An antibody against this site on thioredoxin from a Xanthomonadales bacterium faces a mixed chemical problem. The surface combines exposed tryptophans and small nonpolar side chains with charged residues and stretches of open backbone, and any polar group that gets buried needs a partner to replace the water it loses. All structures and binding effects described here are computed estimates, untested by experiment.

Target sequence: MSTTTVNTTADFTDFTRSGELVLIDFHASWCGPCKTLAPTVEQLAADFEGRVPVAKLDIEQVPEVAARYAIRSVPTLMLFREGKAVGSVIGVRSRPELKGWISGALAQAG

Starting antibody Fv: VH: EVQLQESGAELVRPGTSVKMSCKAAGYTYKFYFIGWVKQRPGHGLEWIGDIHPSYGVTNYNEKFKGKATLTADTSSSTAYMQLSSLTSEDSALYYCARHYLGSYEGLGYWGQGTLVTVSA VL: DIVMTQSPASLSASVGETVTITCRASENIGFNLTWYQQKQGKSPQLLVYNAKDLAEGVPSRFSGSGSGTQFSLKINSLQPEDFGSYYCQHDSHSTSTFGTGTKLEIK

This is the structural model for those sequences.
């Protein structure tokens, strides 16, 4: 599996420091569109293996983090650089759109 | 089914404060932000801010900082907005709203609005 | 803050016509653009999210398009019930901004 699961606030803290740029998929078990997006998130994890770690976080399992980052709807993909949120995309998007978004963020880092 | 019930209309004097409520039903209240929107006749919609009811995390439109204070009580599934130092510009219809479940990024559920009239 | 500007501010059209309303963002917002309809005396209702996706129950004569800074809402074959005001909105994780609004009047 190319994605990690964040199950606690401590897991979140550790994960956001596991790379210069990381991606988190905020989702919920009742969210049909989240299930539609899930294969794309796995593909992105593979696309960016070794460059951008990718994780999943259930907003009902880790509600403190969802509140901290103002997750108002799911799915939400959020990029973190050095522990700080630097961008987000809400809703289902295509792999090419998301790949371009992440690649753009990597280019800005350096 | 998601329902948001707002408190009744308020007639208040300039310089005072008012507190209105938004009672939620039909979902697990503690996991979702409740937003607030102002509408004056002829002025469209203005986002005031939102609150996460379990953690009290708030986000405010800069224009409304110092004017609006958002709180929540998870035991009663009720969000509150207090407006302070009222002027005639605060006379408006105030909605509470919540994002739609699933993939929607918009405010899919709206209360009926609380009318505030500030009159000398 | 991001400024959302709609045009036109008001629009008159006849039943059966096709109209287009535009929304311009002051900076690139990707696809994070939502459209609402508000009929007189009613709460706003969600029409389009993700710039192009119809909310549940919205007739297919509505369509959204655009990305980045330029967005459109198109209404094909206007019906009498389409009369009202239309708002775009961008939602970020720290703030949200509504557009200036467009009033659609049936001739």
């Amino acid at each position: 599996m190319s994605t990690t699961t964040v199950n606690t606030t401590a897991d979140f803290t550790d994960f956001t420091r596991s790379g210069e740029l990381v991606l988190i998929d905020f989702h919920a078990s009742w969210c049909g569109p989240c299930k539609t997006l899930a294969p794309t998130v796995e593909q992105l994890a593979a696309d960016f293996e070794g460059r951008v770690p990718v994780a999943k976080l259930d907003i009902e399992q880790v509600p403190e983090v969802a509140a901290r980052y103002a997750i108002r709807s799911v799915p939400t993909l959020m990029l973190f650089r050095e522990g700080k949120a630097v961008g987000s995309v809400i809703g289902v998007r295509s792999r090419p759109e998301l790949k371009g978004w992440i690649s753009g963020a990597l280019a800005q880092a350096g | 089914e998601v329902q948001l019930q707002e408190s009744g209309a308020e007639l208040v004097r300039p310089g005072t404060s008012v507190k209105m409520s938004c009672k939620a039903a039909g979902y697990t209240y503690k996991f979702y932000f409740i937003g607030w929107v102002k509408q004056r006749p002829g002025h469209g919609l203005e986002w005031i801010g939102d609150i996460h009811p379990s953690y009290g995390v708030t986000n405010y439109n800069e224009k409304f900082k110092g004017k609006a204070t958002l709180t929540a009580d998870t035991s009663s599934s009720t969000a509150y907005m207090q407006l302070s130092s009222l002027t005639s510009e605060d006379s408006a219809l105030y909605y509470c709203a919540r994002h739609y479940l699933g993939s929607y990024e918009g405010l899919g559920y709206w209360g009926q609005g609380t009318l505030v009239t500030v009159s000398a | 803050d991001i400024v959302m500007t709609q045009s036109p501010a008001s629009l008159s059209a006849s039943v059966g016509e096709t109209v287009t309303i535009t929304c311009r963002a002051s900076e690139n917002i990707g696809f994070n653009l939502t459209w609402y309809q508000q009929k007189q005396g009613k709460s706003p209702q969600l029409l389009v999210y993700n710039a192009k996706d119809l909310a549940e129950g919205v007739p297919s004569r509505f369509s959204g398009s655009g990305s980045g800074t330029q967005f459109s809402l198109k209404i094909n074959s206007l019906q009498p019930e389409d009369f009202g005001s239309y708002y775009c909105q961008h939602d970020s994780h720290s703030t949200s901004t509504f557009g200036t609004g467009t009033k659609l009047e049936i001739k």

Each chain is numbered sequentially. Antibody residues are marked heavy or light, and unmarked residues belong to the target. At the start, R72 forms salt bridges with heavy D50 and light D91 and rests against heavy F33 and heavy H99. Heavy CDR2 covers the helix around A67, heavy CDR3 reaches W30 and the V74 backbone, and light CDR1 lies beside R93. Each step is compared with the best design so far, called the parent sequence.

The first step, heavy F33->W / heavy S103->L, ranks worse. In the parent sequence, the phenylalanine lies against A67, A70, I71 and R72, while the serine touches P33 and pairs backbone to backbone with V74. Larger side chains may crowd these spots, but the variant cannot be placed reliably enough to tell.

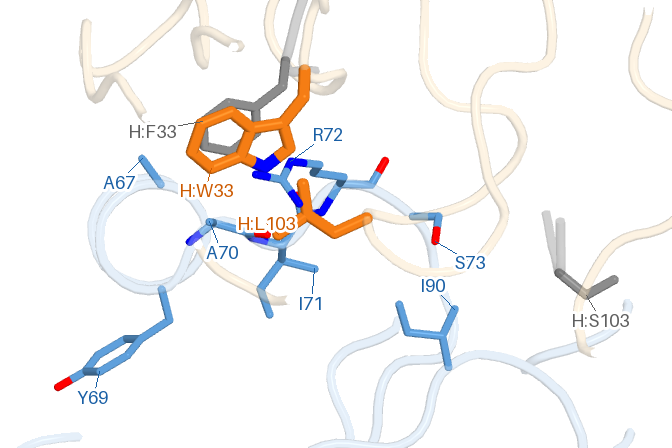
Heavy F33->W / heavy S103->L overlaid on the parent pose near A67, I71 and R72, with old side chains gray, new ones orange and target residues blue. These views use one predicted model apiece and draw its polar contacts as dashes; the text counts only contacts that most of the models share.

With heavy L101->Y / light N32->R, the modelled interaction gets weaker. The leucine sits against W30, and the asparagine hydrogen-bonds to R93. An arginine next to R93 could be repelled, though the new geometry is uncertain.

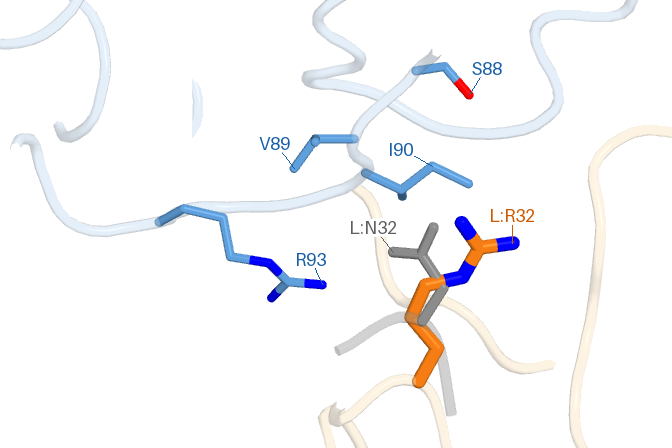
Light N32->R beside S88, V89, I90 and R93.

Light F31->W ranks far better and becomes the parent sequence. The tryptophan keeps the phenylalanine's contacts with R93 and E97 and also reaches V89. Nearby, light N32 gains a hydrogen bond to the S88 backbone and light H93 meets A85. The broader ring probably seats the light chain more snugly, outweighing the loss of the salt bridge from light D91 to R72.

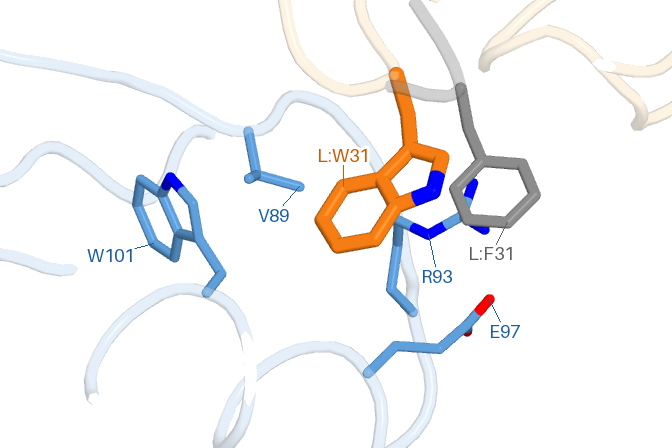
Light F31->W among V89, R93, E97 and W101.

Heavy D50->L / light S94->Y comes out behind in the prediction. Leucine touches R72 but cannot replace the aspartate's salt bridge, and tyrosine gives up the serine's backbone hydrogen bond to R72 while only grazing A85. Heavy H99 and light D91 pick up polar contacts with R72, apparently without making up the difference.

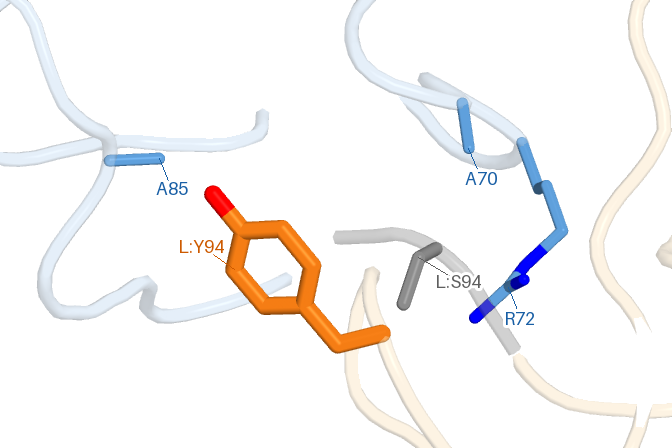
Light S94->Y with A70, R72 and A85.

Heavy L101->Y / light N32->D is expected to reduce affinity sharply, and no dependable pose emerges. The leucine covers W30, and the asparagine now hydrogen-bonds to the backbone of S88 and I90. Aspartate lacks the amide's donor hydrogens, which may matter here, but the tyrosine has also appeared in an earlier losing pair.

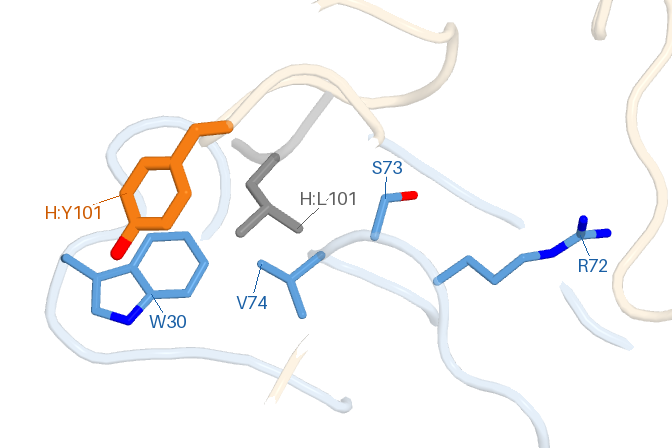
Heavy L101->Y near W30, R72, S73 and V74.

Heavy H99->D / light S92->D ranks far worse. Both original residues engage R72, the histidine by packing and the serine through a backbone hydrogen bond. The variant's placement is unresolved, but extra acids may repel those already gathered around this arginine.

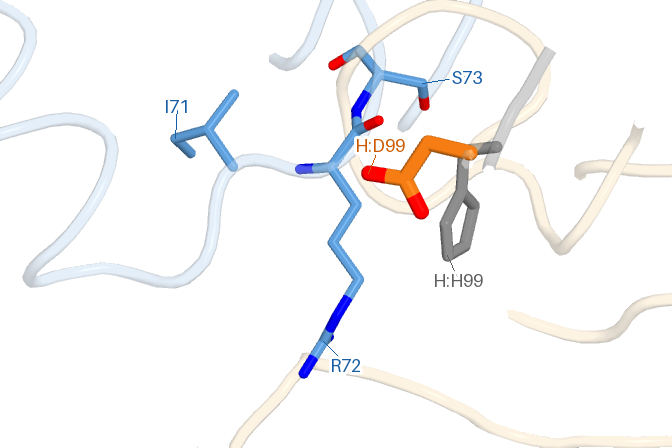
Heavy H99->D overlaid on the parent pose beside I71, R72 and S73.

The modelled interaction gets stronger with heavy Y32->G / heavy G102->S, and both substitutions are kept. Removing the tyrosine gives up packing on W30 and a hydrogen bond to E60. The new serine brushes W30 through P33 and V74, while the backbone pairing with V74 passes from heavy G102 to heavy L101. The loop may settle more comfortably, although the contacts do not clearly explain the gain.

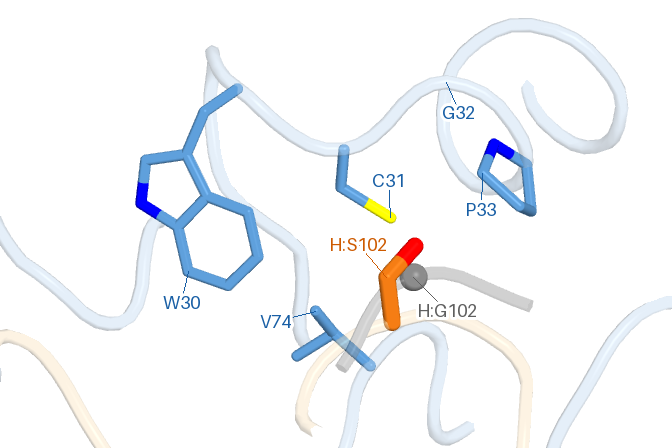
Heavy G102->S alongside W30, C31, G32, P33 and V74.

Heavy S102->Y / light H93->I ranks worse. Tyrosine trades the serine's scattered, glancing contacts for packing on W30, and isoleucine adds Y69 to the histidine's contacts with M78 and A85. However, light N32 loses its hydrogen bond to I90 and light S94 its bond to R72, suggesting that the added packing disturbs the polar fit.

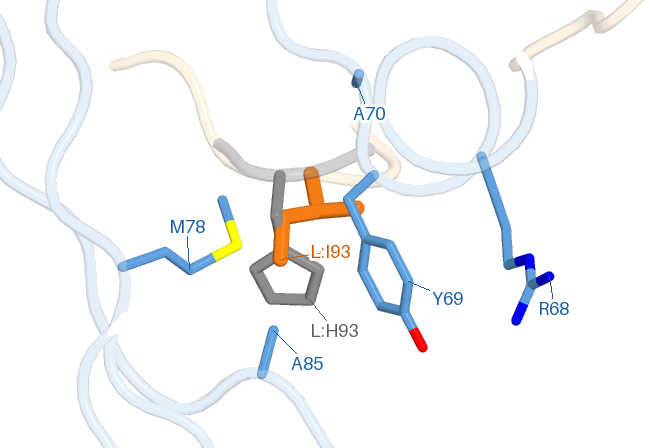
Light H93->I near Y69, M78 and A85.

Heavy Y104->E / light K52->D is expected to enhance affinity, and the pair is carried forward. The glutamate makes no lasting contact, whereas the tyrosine had a backbone hydrogen bond to S73. The aspartate replaces a positive charge close to R93 with a salt bridge. Turning repulsion into attraction is a plausible benefit, though this step does not separate the two substitutions.

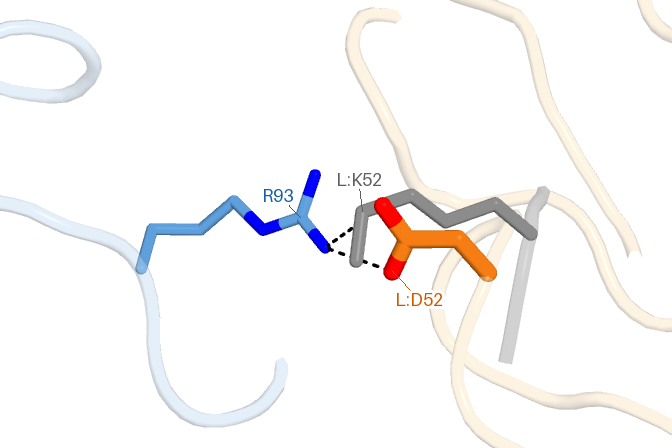
Light K52->D next to R93.

Light W31->D / light N32->P comes out far behind in the prediction, with no trustworthy arrangement of the complex. The parent's tryptophan spans V89, R93, E97 and W101, and its asparagine bonds to the S88 and I90 backbone. A small acid cannot cover that surface and proline cannot donate hydrogen bonds, so either could be costly.

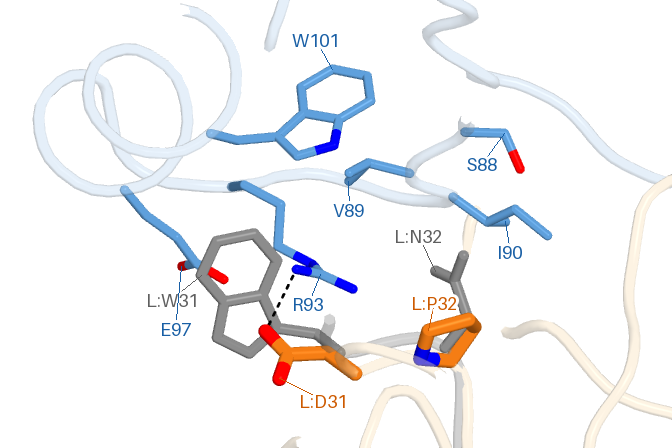
Light W31->D / light N32->P with S88, V89, I90, R93, E97 and W101.

Light G30->L / light H93->L ranks better and joins the parent sequence. Light L30 reaches W101, where glycine made no stable contact. Light L93 keeps M78, exchanges A85 for G87, and takes over from light S92 in making a backbone hydrogen bond to R72. Heavy F33 also regains I71. More nonpolar burial may help, but neither leucine can be credited alone.

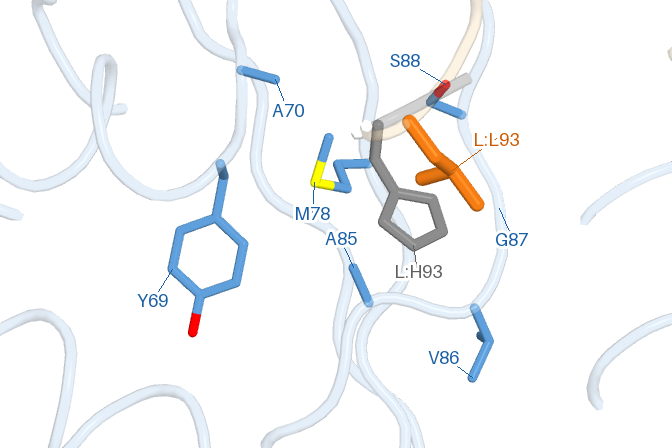
Light H93->L beside M78 and the strand from A85 to S88.

The prediction puts heavy L101->R / light L93->E behind. Arginine still touches W30, but the V74 backbone pairing moves to heavy S103. Glutamate retains M78 and G87 and hydrogen-bonds to S88, yet loses the backbone bond to R72. Heavy-chain packing on C31, I71 and G91 disappears too, which may outweigh the new polar contacts.

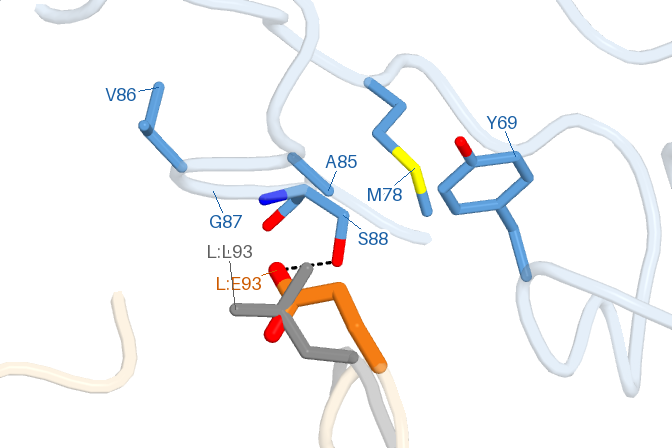
Light L93->E near M78, G87 and S88.

Light L93->K leaves the ranking about unchanged, so leucine stays. Lysine gives up M78 and G87 but preserves the backbone bond to R72, while heavy F31 gains P63 and light S92 bonds to S88. Nonpolar packing at this position therefore seems replaceable.

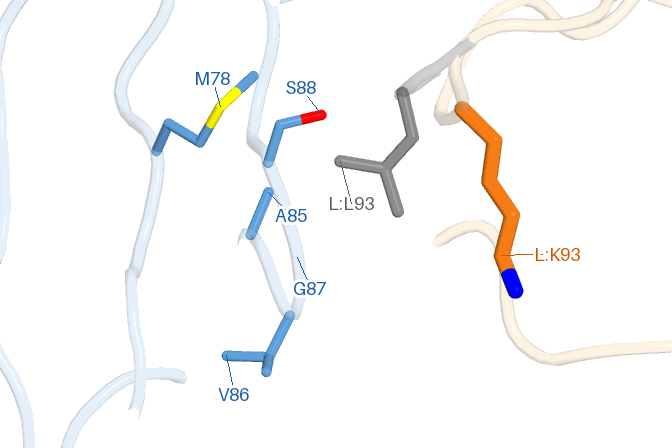
Light L93->K with M78 and A85 through S88.

Light L30->F / light L93->I weakens the modelled interaction. Phenylalanine still meets W101, and isoleucine adds A85 to M78 and G87. But light I93 and light S94 both lack the parent's backbone bonds to R72, although light S92 gains one, and heavy F33 loses I71. Light S94 lost its bond in the earlier isoleucine variant too, hinting that branching near the backbone distorts this loop.

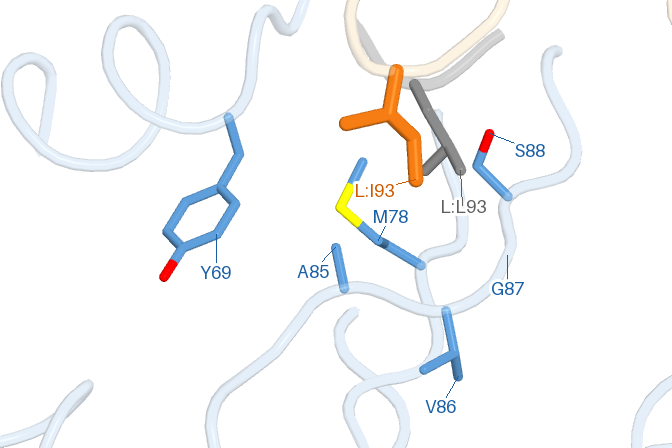
Light L93->I among Y69, M78, A85 and G87.

Light N32->D / light N50->D ranks far worse. Hydrogen bonds from light N32 to S88 and I90, and from light N50 to R93, give way to faint contacts. Light D52 loses its salt bridge and heavy F33 leaves R72, despite new light-chain packing on V86 and L98. Since aspartate is about the size of asparagine, the likely trouble is negative charge placed near backbone carbonyls and a neighboring acid.

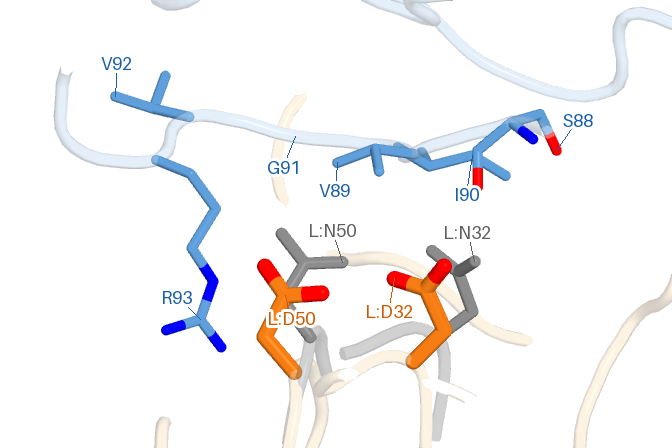
Light N32->D / light N50->D along S88 through R93.

The best design overall carries heavy Y32->G / heavy G102->S / heavy Y104->E / light G30->L / light F31->W / light K52->D / light H93->L. It ranks far better than the start, and its interface is predicted with confidence.

Final sequence: VH: EVQLQESGAELVRPGTSVKMSCKAAGYTYKFGFIGWVKQRPGHGLEWIGDIHPSYGVTNYNEKFKGKATLTADTSSSTAYMQLSSLTSEDSALYYCARHYLSSEEGLGYWGQGTLVTVSA VL: DIVMTQSPASLSASVGETVTITCRASENILWNLTWYQQKQGKSPQLLVYNADDLAEGVPSRFSGSGSGTQFSLKINSLQPEDFGSYYCQHDSLSTSTFGTGTKLEIK

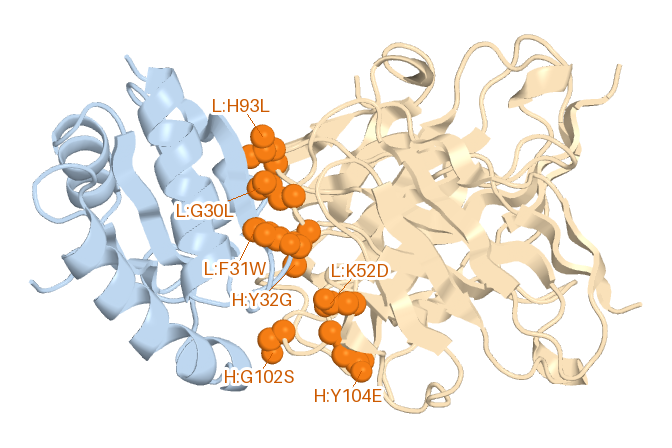
The final complex, with the target pale blue, the antibody pale orange and side chains that differ from the start as orange spheres.

The predictions favor a broad aromatic side chain over V89, R93 and E97, and light W31 is the only gain traced to a single substitution. With less direct support, they favor a leucine at light 30 against W101, an acid at light 52 facing R93, and neutral amides at light 32 and light 50 beside the stretch from S88 to R93.

Around R72, the preferred arrangement combines a salt bridge from heavy D50, ring packing from heavy F33 and heavy H99, and backbone hydrogen bonds from light CDR3, where light 93 accepts leucine or lysine. Near W30 and V74, the predictions prefer leucine at heavy 101 and a small residue at heavy 102. The paired substitutions argue against enlarging this part of heavy CDR3, crowding more acids around R72, putting a charge or proline at light 32, and adding packing at the expense of backbone hydrogen bonds.